Target, a helix-turn-helix transcriptional regulator from Coriobacteriia (possibly one domain of it): MDRLMTLNETCKQIGISYSKGRKLAKAGTLPFKKLGATWVIPRSVLYRELGLELPHDDEEKKYA

Starting nanobody, numbered sequentially along the chain: QVQLQESGGGLVQAGGSLRLSCAASGTISEDSFRGWYRQAPGKEREFVATIFPGGNTDYADSVKGRFTISRDNAKNTVYLQMNSLKPEDTAVYYCAVIDISRLKEPYWGQGTQVTVSS

A model of the two together, with the target as the first chain:
Amino acid sequence: MDRLMTLNETCKQIGISYSKGRKLAKAGTLPFKKLGATWVIPRSVLYRELGLELPHDDEEKKYA
Amino acid sequence: QVQLQESGGGLVQAGGSLRLSCAASGTISEDSFRGWYRQAPGKEREFVATIFPGGNTDYADSVKGRFTISRDNAKNTVYLQMNSLKPEDTAVYYCAVIDISRLKEPYWGQGTQVTVSS
Repeated sequence: MDRLMTLNETCKQIGISYSKGRKLAKAGTLPFKKLGATWVIPRSVLYRELGLELPHDDEEKKYA
Repeated sequence: QVQLQESGGGLVQAGGSLRLSCAASGTISEDSFRGWYRQAPGKEREFVATIFPGGNTDYADSVKGRFTISRDNAKNTVYLQMNSLKPEDTAVYYCAVIDISRLKEPYWGQGTQVTVSS
């Protein structure tokens, strides 16, 4: 269930500005990696860095 | 500087409810998220719930559907409503404030004991 999240997706989920998110990515505060012109981070890595538990039930919810 | 004060812990029967509060003093950046964590004896501290700066919430699987995090920005306070409590919820509950720019420098409260008897 691990997938890449873009910086834009991450900022929208957390509710921070994209400008703030870019600073975090460039500083390495969150371990984004560049894929071409886009910053990406595995969802599991993001949740671990934030001190959160990765939800396990995303696929179950889709089937219900 | 941020200081956090938890309250609302105590002893409750299984199936019961408690509401925890976490009042913060000082300035919290608007890019901070607030959360609850818990630590049972002999175990590592584990995530319970968070409310992100934008208002989205997230929960540990073990508490989904039973616990609800909320906030009152005017009172600088977050809450954890705990329903359908189980003996395995017994732990010291800590609130935290985490600035997303300083993820390695969280502010922690002192903790409040929650004990759920069978």

All structures and binding effects described here were predicted by computation, not measured.

## Variant 1

The starting nanobody, the first template, received p.Phe52Lys in CDR2 and p.Ile98Val in CDR3. Phe52 had rested against target Ile14 and Leu52, while Ile98 only grazed target Leu50. The variant ranked lower and was dropped. It had no reliable pose. A charge between two hydrophobic side chains was a plausible cause, though neither replacement was tested alone.

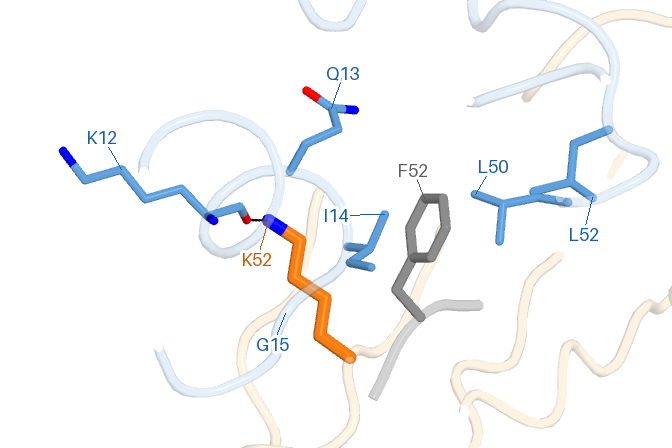
p.Phe52Lys near target Ile14 and Leu52, with the old side chain gray, the new one orange and target residues blue. These views use one predicted model apiece and draw its polar contacts as dashes; a bond that most other predictions lack is treated as absent in the text.

## Variant 2

This variant combined p.Ile100Phe and p.Ser101Pro in CDR3. Ile100 had contacted target Ile14, Leu24 and Leu50, and Ser101 had hydrogen-bonded to target Lys20. Predicted binding was reduced, so the template stayed. The binding mode was uncertain; the ring may have crowded the hydrophobic patch, or proline's lack of a hydroxyl may have mattered.

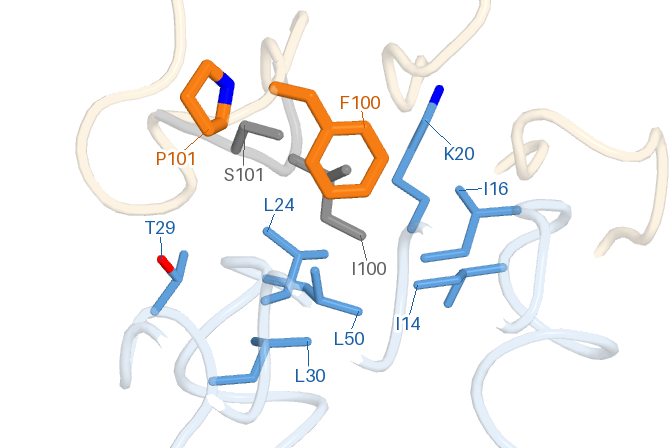
p.Ile100Phe and p.Ser101Pro with target Ile14, Lys20, Leu24 and Leu50.

## Variant 3

In CDR1, p.Phe33Leu replaced a ring that lay against target Leu50. Predicted binding was essentially unchanged, and the replacement was not adopted. Leu33 reached both Leu50 and Leu52 of the target, but binder Leu103 lost touch with Leu50, so gain and loss may have cancelled.

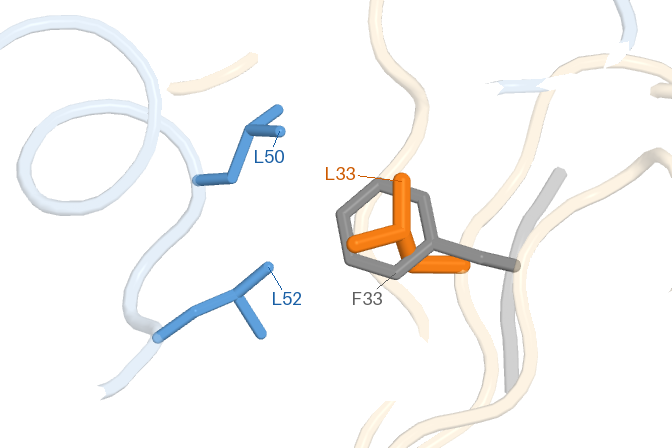
p.Phe33Leu beside target Leu50 and Leu52.

## Variant 4

CDR2 received p.Phe52Val and p.Asp58Asn. Phe52 had covered target Ile14 and Leu52, and Asp58 had formed a hydrogen bond with target Tyr47. The modelled interaction got weaker, and both were discarded. No dependable pose emerged. Valine may have been too short to span the two hydrophobic residues, although Asn58 could also have contributed.

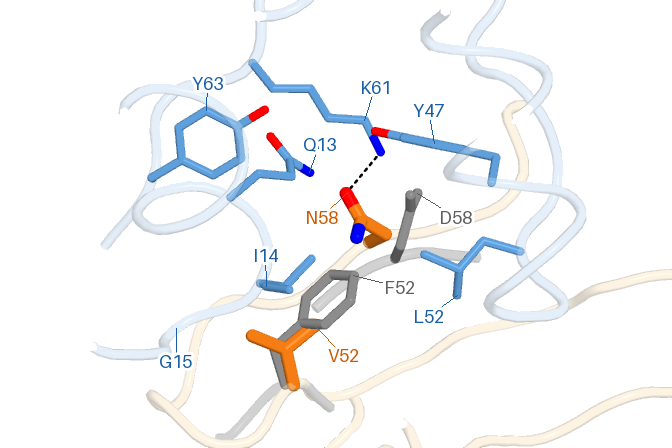
p.Phe52Val and p.Asp58Asn with target Ile14, Tyr47 and Leu52.

## Variant 5

Here p.Phe52Glu accompanied p.Ile98Val, altering the ring on target Ile14 and Leu52 and the marginal contact with target Leu50. The variant was expected to be a weaker binder and was set aside. Its placement was unresolved. Either charge probably suited this nonpolar spot poorly, but the lysine and glutamate variants shared Val98, leaving the cause open.

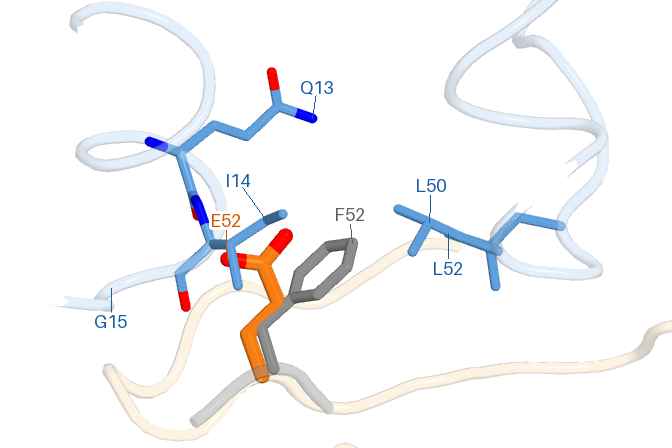
p.Phe52Glu near target Ile14 and Leu52, with the variant laid onto the template's pose.

## Variant 6

The replacements p.Asn56Gly (CDR2) and p.Ser101Ile (CDR3) changed residues that had hydrogen-bonded to the target's Gln13 backbone and Lys20, respectively. This variant ranked lower and was not kept. It could not be positioned with confidence. Neither new residue had a side chain capable of hydrogen bonding, so either loss could have been responsible.

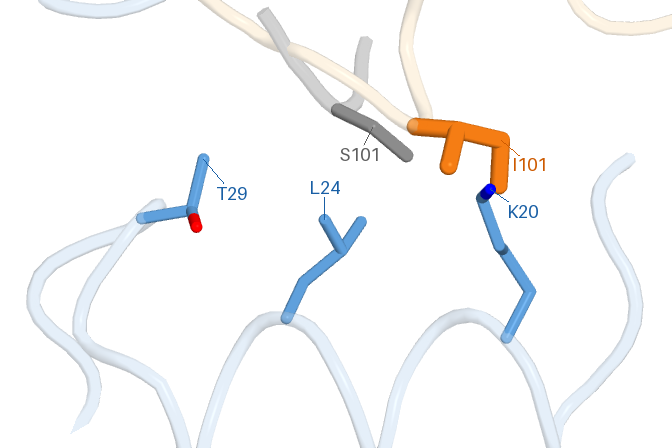
p.Ser101Ile near target Lys20, Leu24 and Thr29, with the variant superimposed on the template's pose.

## Variant 7

With p.Leu103Gln, an amide replaced the CDR3 side chain that touched target Leu30 and Leu50. Predicted binding was reduced, and the template was retained. The modelled complex was unreliable, perhaps because a polar group paid to shed its water beside two leucines.

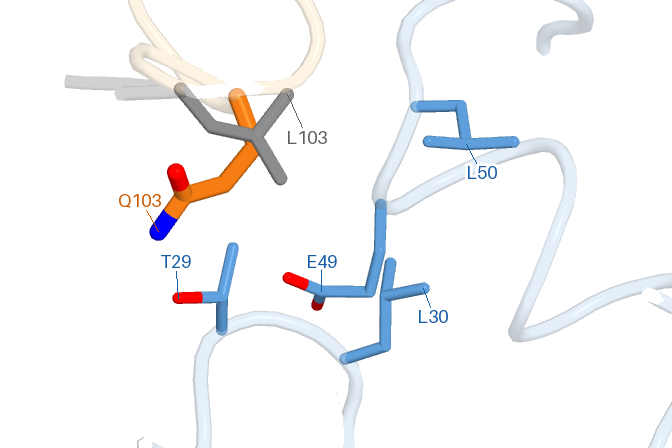
p.Leu103Gln with target Thr29, Leu30, Glu49 and Leu50.

## Variant 8

This variant paired p.Phe33Leu with p.Ser101Asp. Phe33 had contacted target Leu50, and Ser101 had hydrogen-bonded to target Lys20. Predicted binding was improved, and the variant became the template.

Leu33 again touched target Leu50 and Leu52, Asp101 formed a salt bridge with Lys20, and binder Asp61 gained a hydrogen bond to the backbone of target His56. Since p.Phe33Leu alone had been neutral, the new charge pair was the likely source of the gain, possibly with help from Leu33.

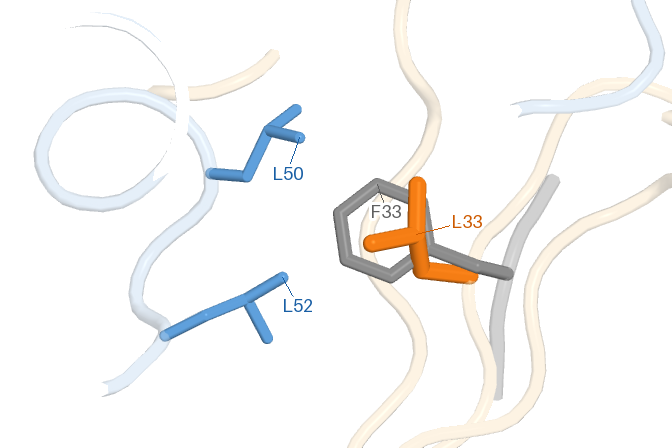
p.Phe33Leu against target Leu50 and Leu52.

## Variant 9

The replacement p.Gly54Tyr fell in CDR2, where Gly54 had made a backbone-to-backbone hydrogen bond with target Ile14. The variant ranked far lower and was dropped. No trustworthy pose was found. Glycine permits close approach and unusual backbone angles, and tyrosine may have prevented either.

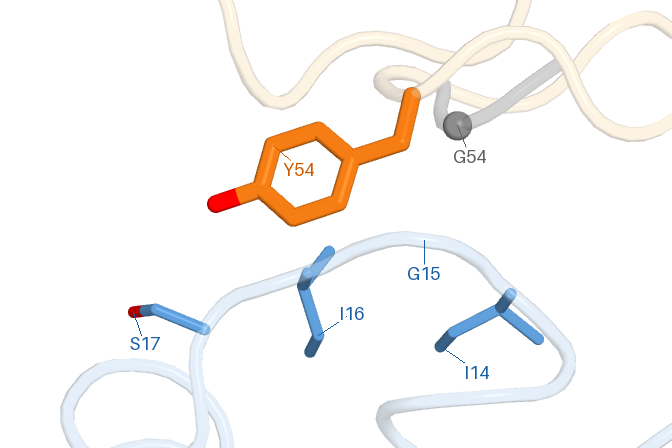
p.Gly54Tyr beside target Ile14, Gly15, Ile16 and Ser17.

## Variant 10

Next came p.Gly54Asn with p.Ile100Ser. Gly54 had bonded to the backbone of target Ile14, and Ile100 had sat among target Ile14, Leu24 and Leu50. The modelled interaction got much weaker, so neither was carried forward. The pose was uncertain. Asparagine may have disturbed the backbone pairing, and serine may have left the hydrophobic patch uncovered; their effects could not be separated.

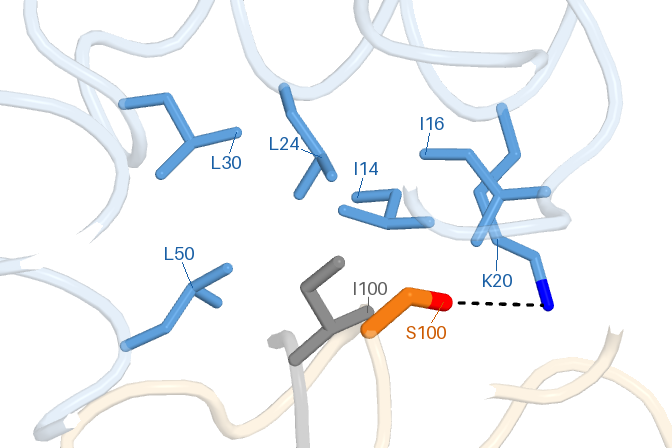
p.Ile100Ser with target Ile14, Leu24, Leu30 and Leu50.

## Variant 11

In the current template, Leu103 contacted target Thr29, Leu30, Glu49 and Leu50, and p.Leu103Phe enlarged it. The variant was expected to be a much weaker binder and was discarded. It lacked a credible pose. Phenylalanine preserved the hydrophobic character, so its size or shape was the more likely problem.

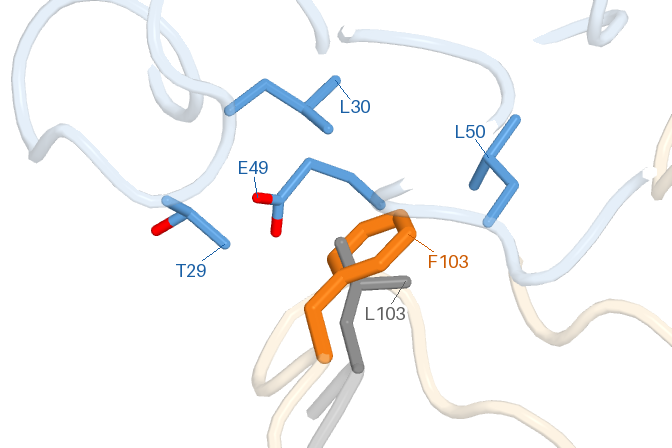
p.Leu103Phe among target Thr29, Leu30, Glu49 and Leu50.

## Variant 12

The replacement p.Leu103Pro changed the same residue, with its contacts to target Thr29, Leu30, Glu49 and Leu50. The variant ranked higher and became the template.

Pro103 touched only Thr29, binder Ile100 picked up Leu30, and binder Asp61 lost its hydrogen bond to the backbone of target His56. These contacts did not readily explain the gain. A compact, nonpolar proline may have stiffened CDR3 in a useful shape, which glutamine and phenylalanine would not have done.

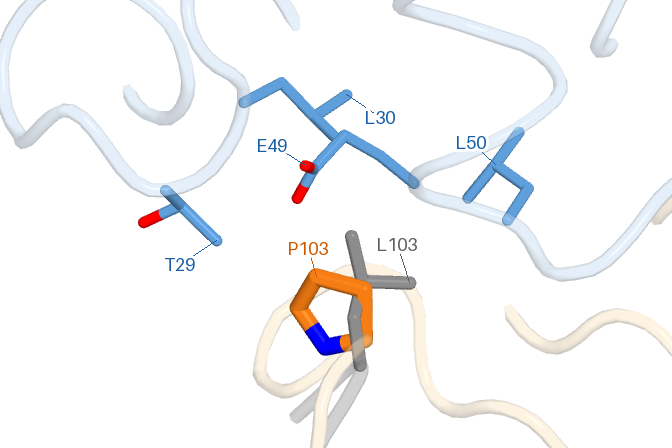
p.Leu103Pro near target Thr29, Leu30, Glu49 and Leu50.

## Variant 13

In CDR2, p.Asn56Gln lengthened the side chain that hydrogen-bonded to the backbone of target Gln13. Predicted binding was reduced, and Asn56 stayed. Gln56 only brushed Gln13, suggesting that the extra methylene moved the amide out of bonding position.

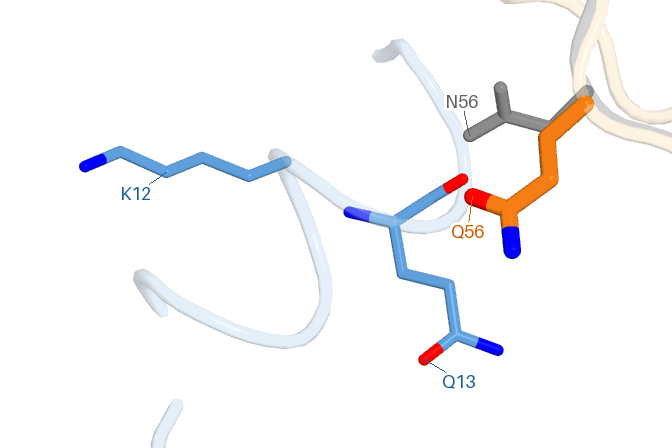
p.Asn56Gln beside target Lys12 and Gln13.

## Variant 14

This variant carried p.Leu33Pro, at the CDR1 residue lying against target Leu50 and Leu52. It ranked far lower and was not kept. Its binding mode was unresolved. Proline may have lacked the reach to meet both leucines, or distorted the backbone.

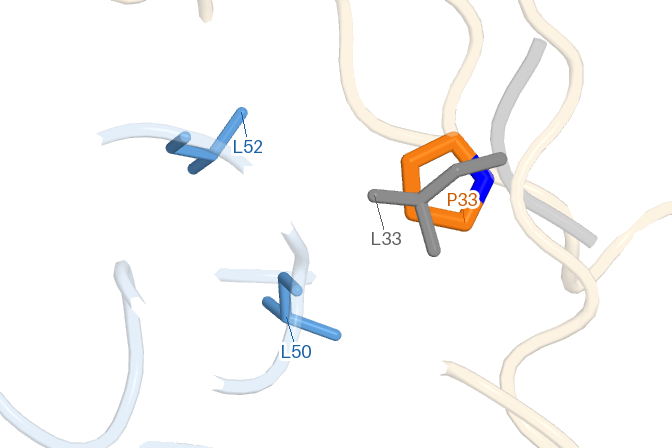
p.Leu33Pro near target Leu50 and Leu52.

## Variant 15

With p.Asn56Ile, a hydrocarbon replaced the amide that bonded to the backbone of target Gln13. The modelled interaction got weaker, leaving the template as it was. Ile56 leaned against Gln13 without a hydrogen bond, and binder Ile100 lost contact with target Ile14. As with glutamine, the missing bond was the likely cost.

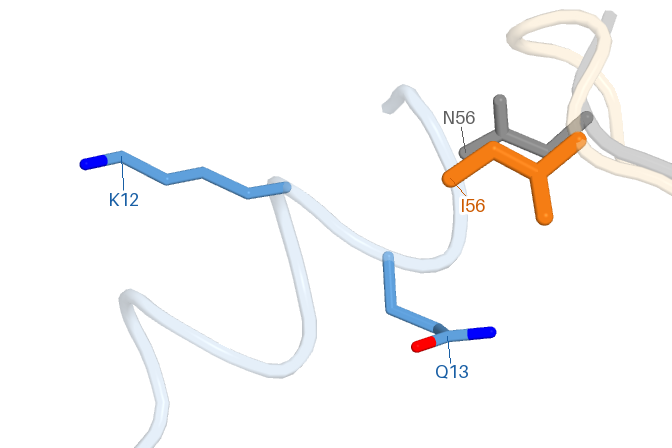
p.Asn56Ile beside target Lys12 and Gln13.

## Variant 16

The replacement p.Leu33Ile put an isomer in place of the leucine contacting target Leu50 and Leu52. Predicted binding was sharply reduced, and Leu33 was retained. No reliable pose was obtained. Leucine and phenylalanine both branch farther out than isoleucine, so bulk next to the backbone, which proline also has, may have fitted badly.

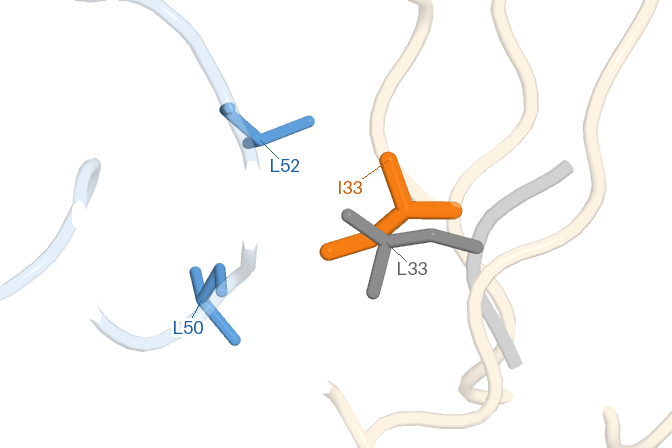
p.Leu33Ile near target Leu50 and Leu52.

## Variant 17

In CDR2, p.Asp58Tyr replaced a residue that by now made only glancing contact with target Tyr47 and Pro55. The variant was expected to be a much stronger binder and became the template.

Tyr58 lay against target Tyr47, Leu52 and Glu53 and hydrogen-bonded to the Glu53 backbone. The ring probably filled space that aspartate had left open, and removing a negative charge near Glu53 may have helped. The gain came despite binder Asp61 now lying close to the like-charged target Glu59.

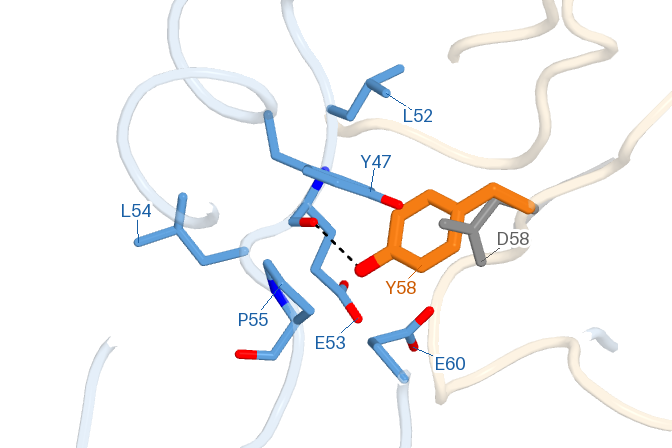
p.Asp58Tyr with target Tyr47, Leu52, Glu53 and Pro55.

## Resulting design

The best design carried p.Phe33Leu, p.Asp58Tyr, p.Ser101Asp and p.Leu103Pro. It ranked far higher than the starting nanobody, and its interface was predicted with confidence.

Its sequence: QVQLQESGGGLVQAGGSLRLSCAASGTISEDSLRGWYRQAPGKEREFVATIFPGGNTYYADSVKGRFTISRDNAKNTVYLQMNSLKPEDTAVYYCAVIDIDRPKEPYWGQGTQVTVSS

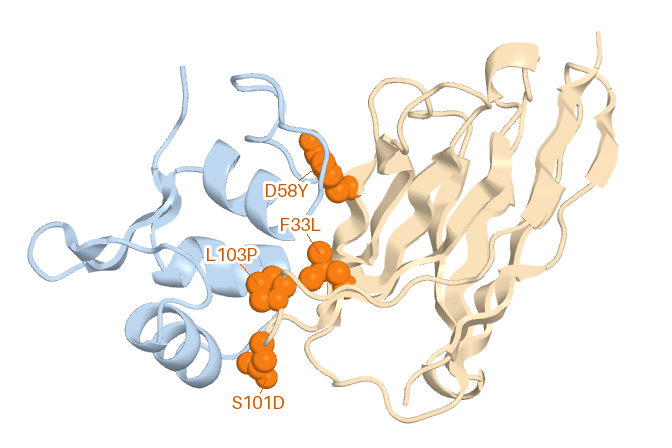
The whole final complex, with the target pale blue, the binder pale orange and the side chains that differ from the start as orange spheres.

## What the predictions favored

The predictions favored well-fitted hydrophobic side chains over the target's nonpolar surface. Binder Leu33 covered target Leu50 and Leu52, Phe52 spanned Ile14 and Leu52, and Ile100 met Leu24 and Leu30. Binder Phe47, Thr50 and Pro53 added packing but were never varied. The largest predicted gain came from tyrosine at binder position 58, which combined ring packing with a hydrogen bond to the target backbone.

Polar contacts appeared to need the right charge and geometry. Target Lys20 paired with two acidic binder residues, Asp31 and Asp101. The target backbone at Gln13 and Ile14 was best met by the short amide of binder Asn56 and by Gly54. In CDR3, position 103 did best with a compact proline.

The predictions argued against isoleucine or proline at binder position 33, tyrosine at 54, glutamine or isoleucine at 56, and glutamine or phenylalanine at 103. Replacing binder Phe52 or Ile100, or putting a nonpolar residue at 101, was also disfavored, though that evidence came only from double replacements.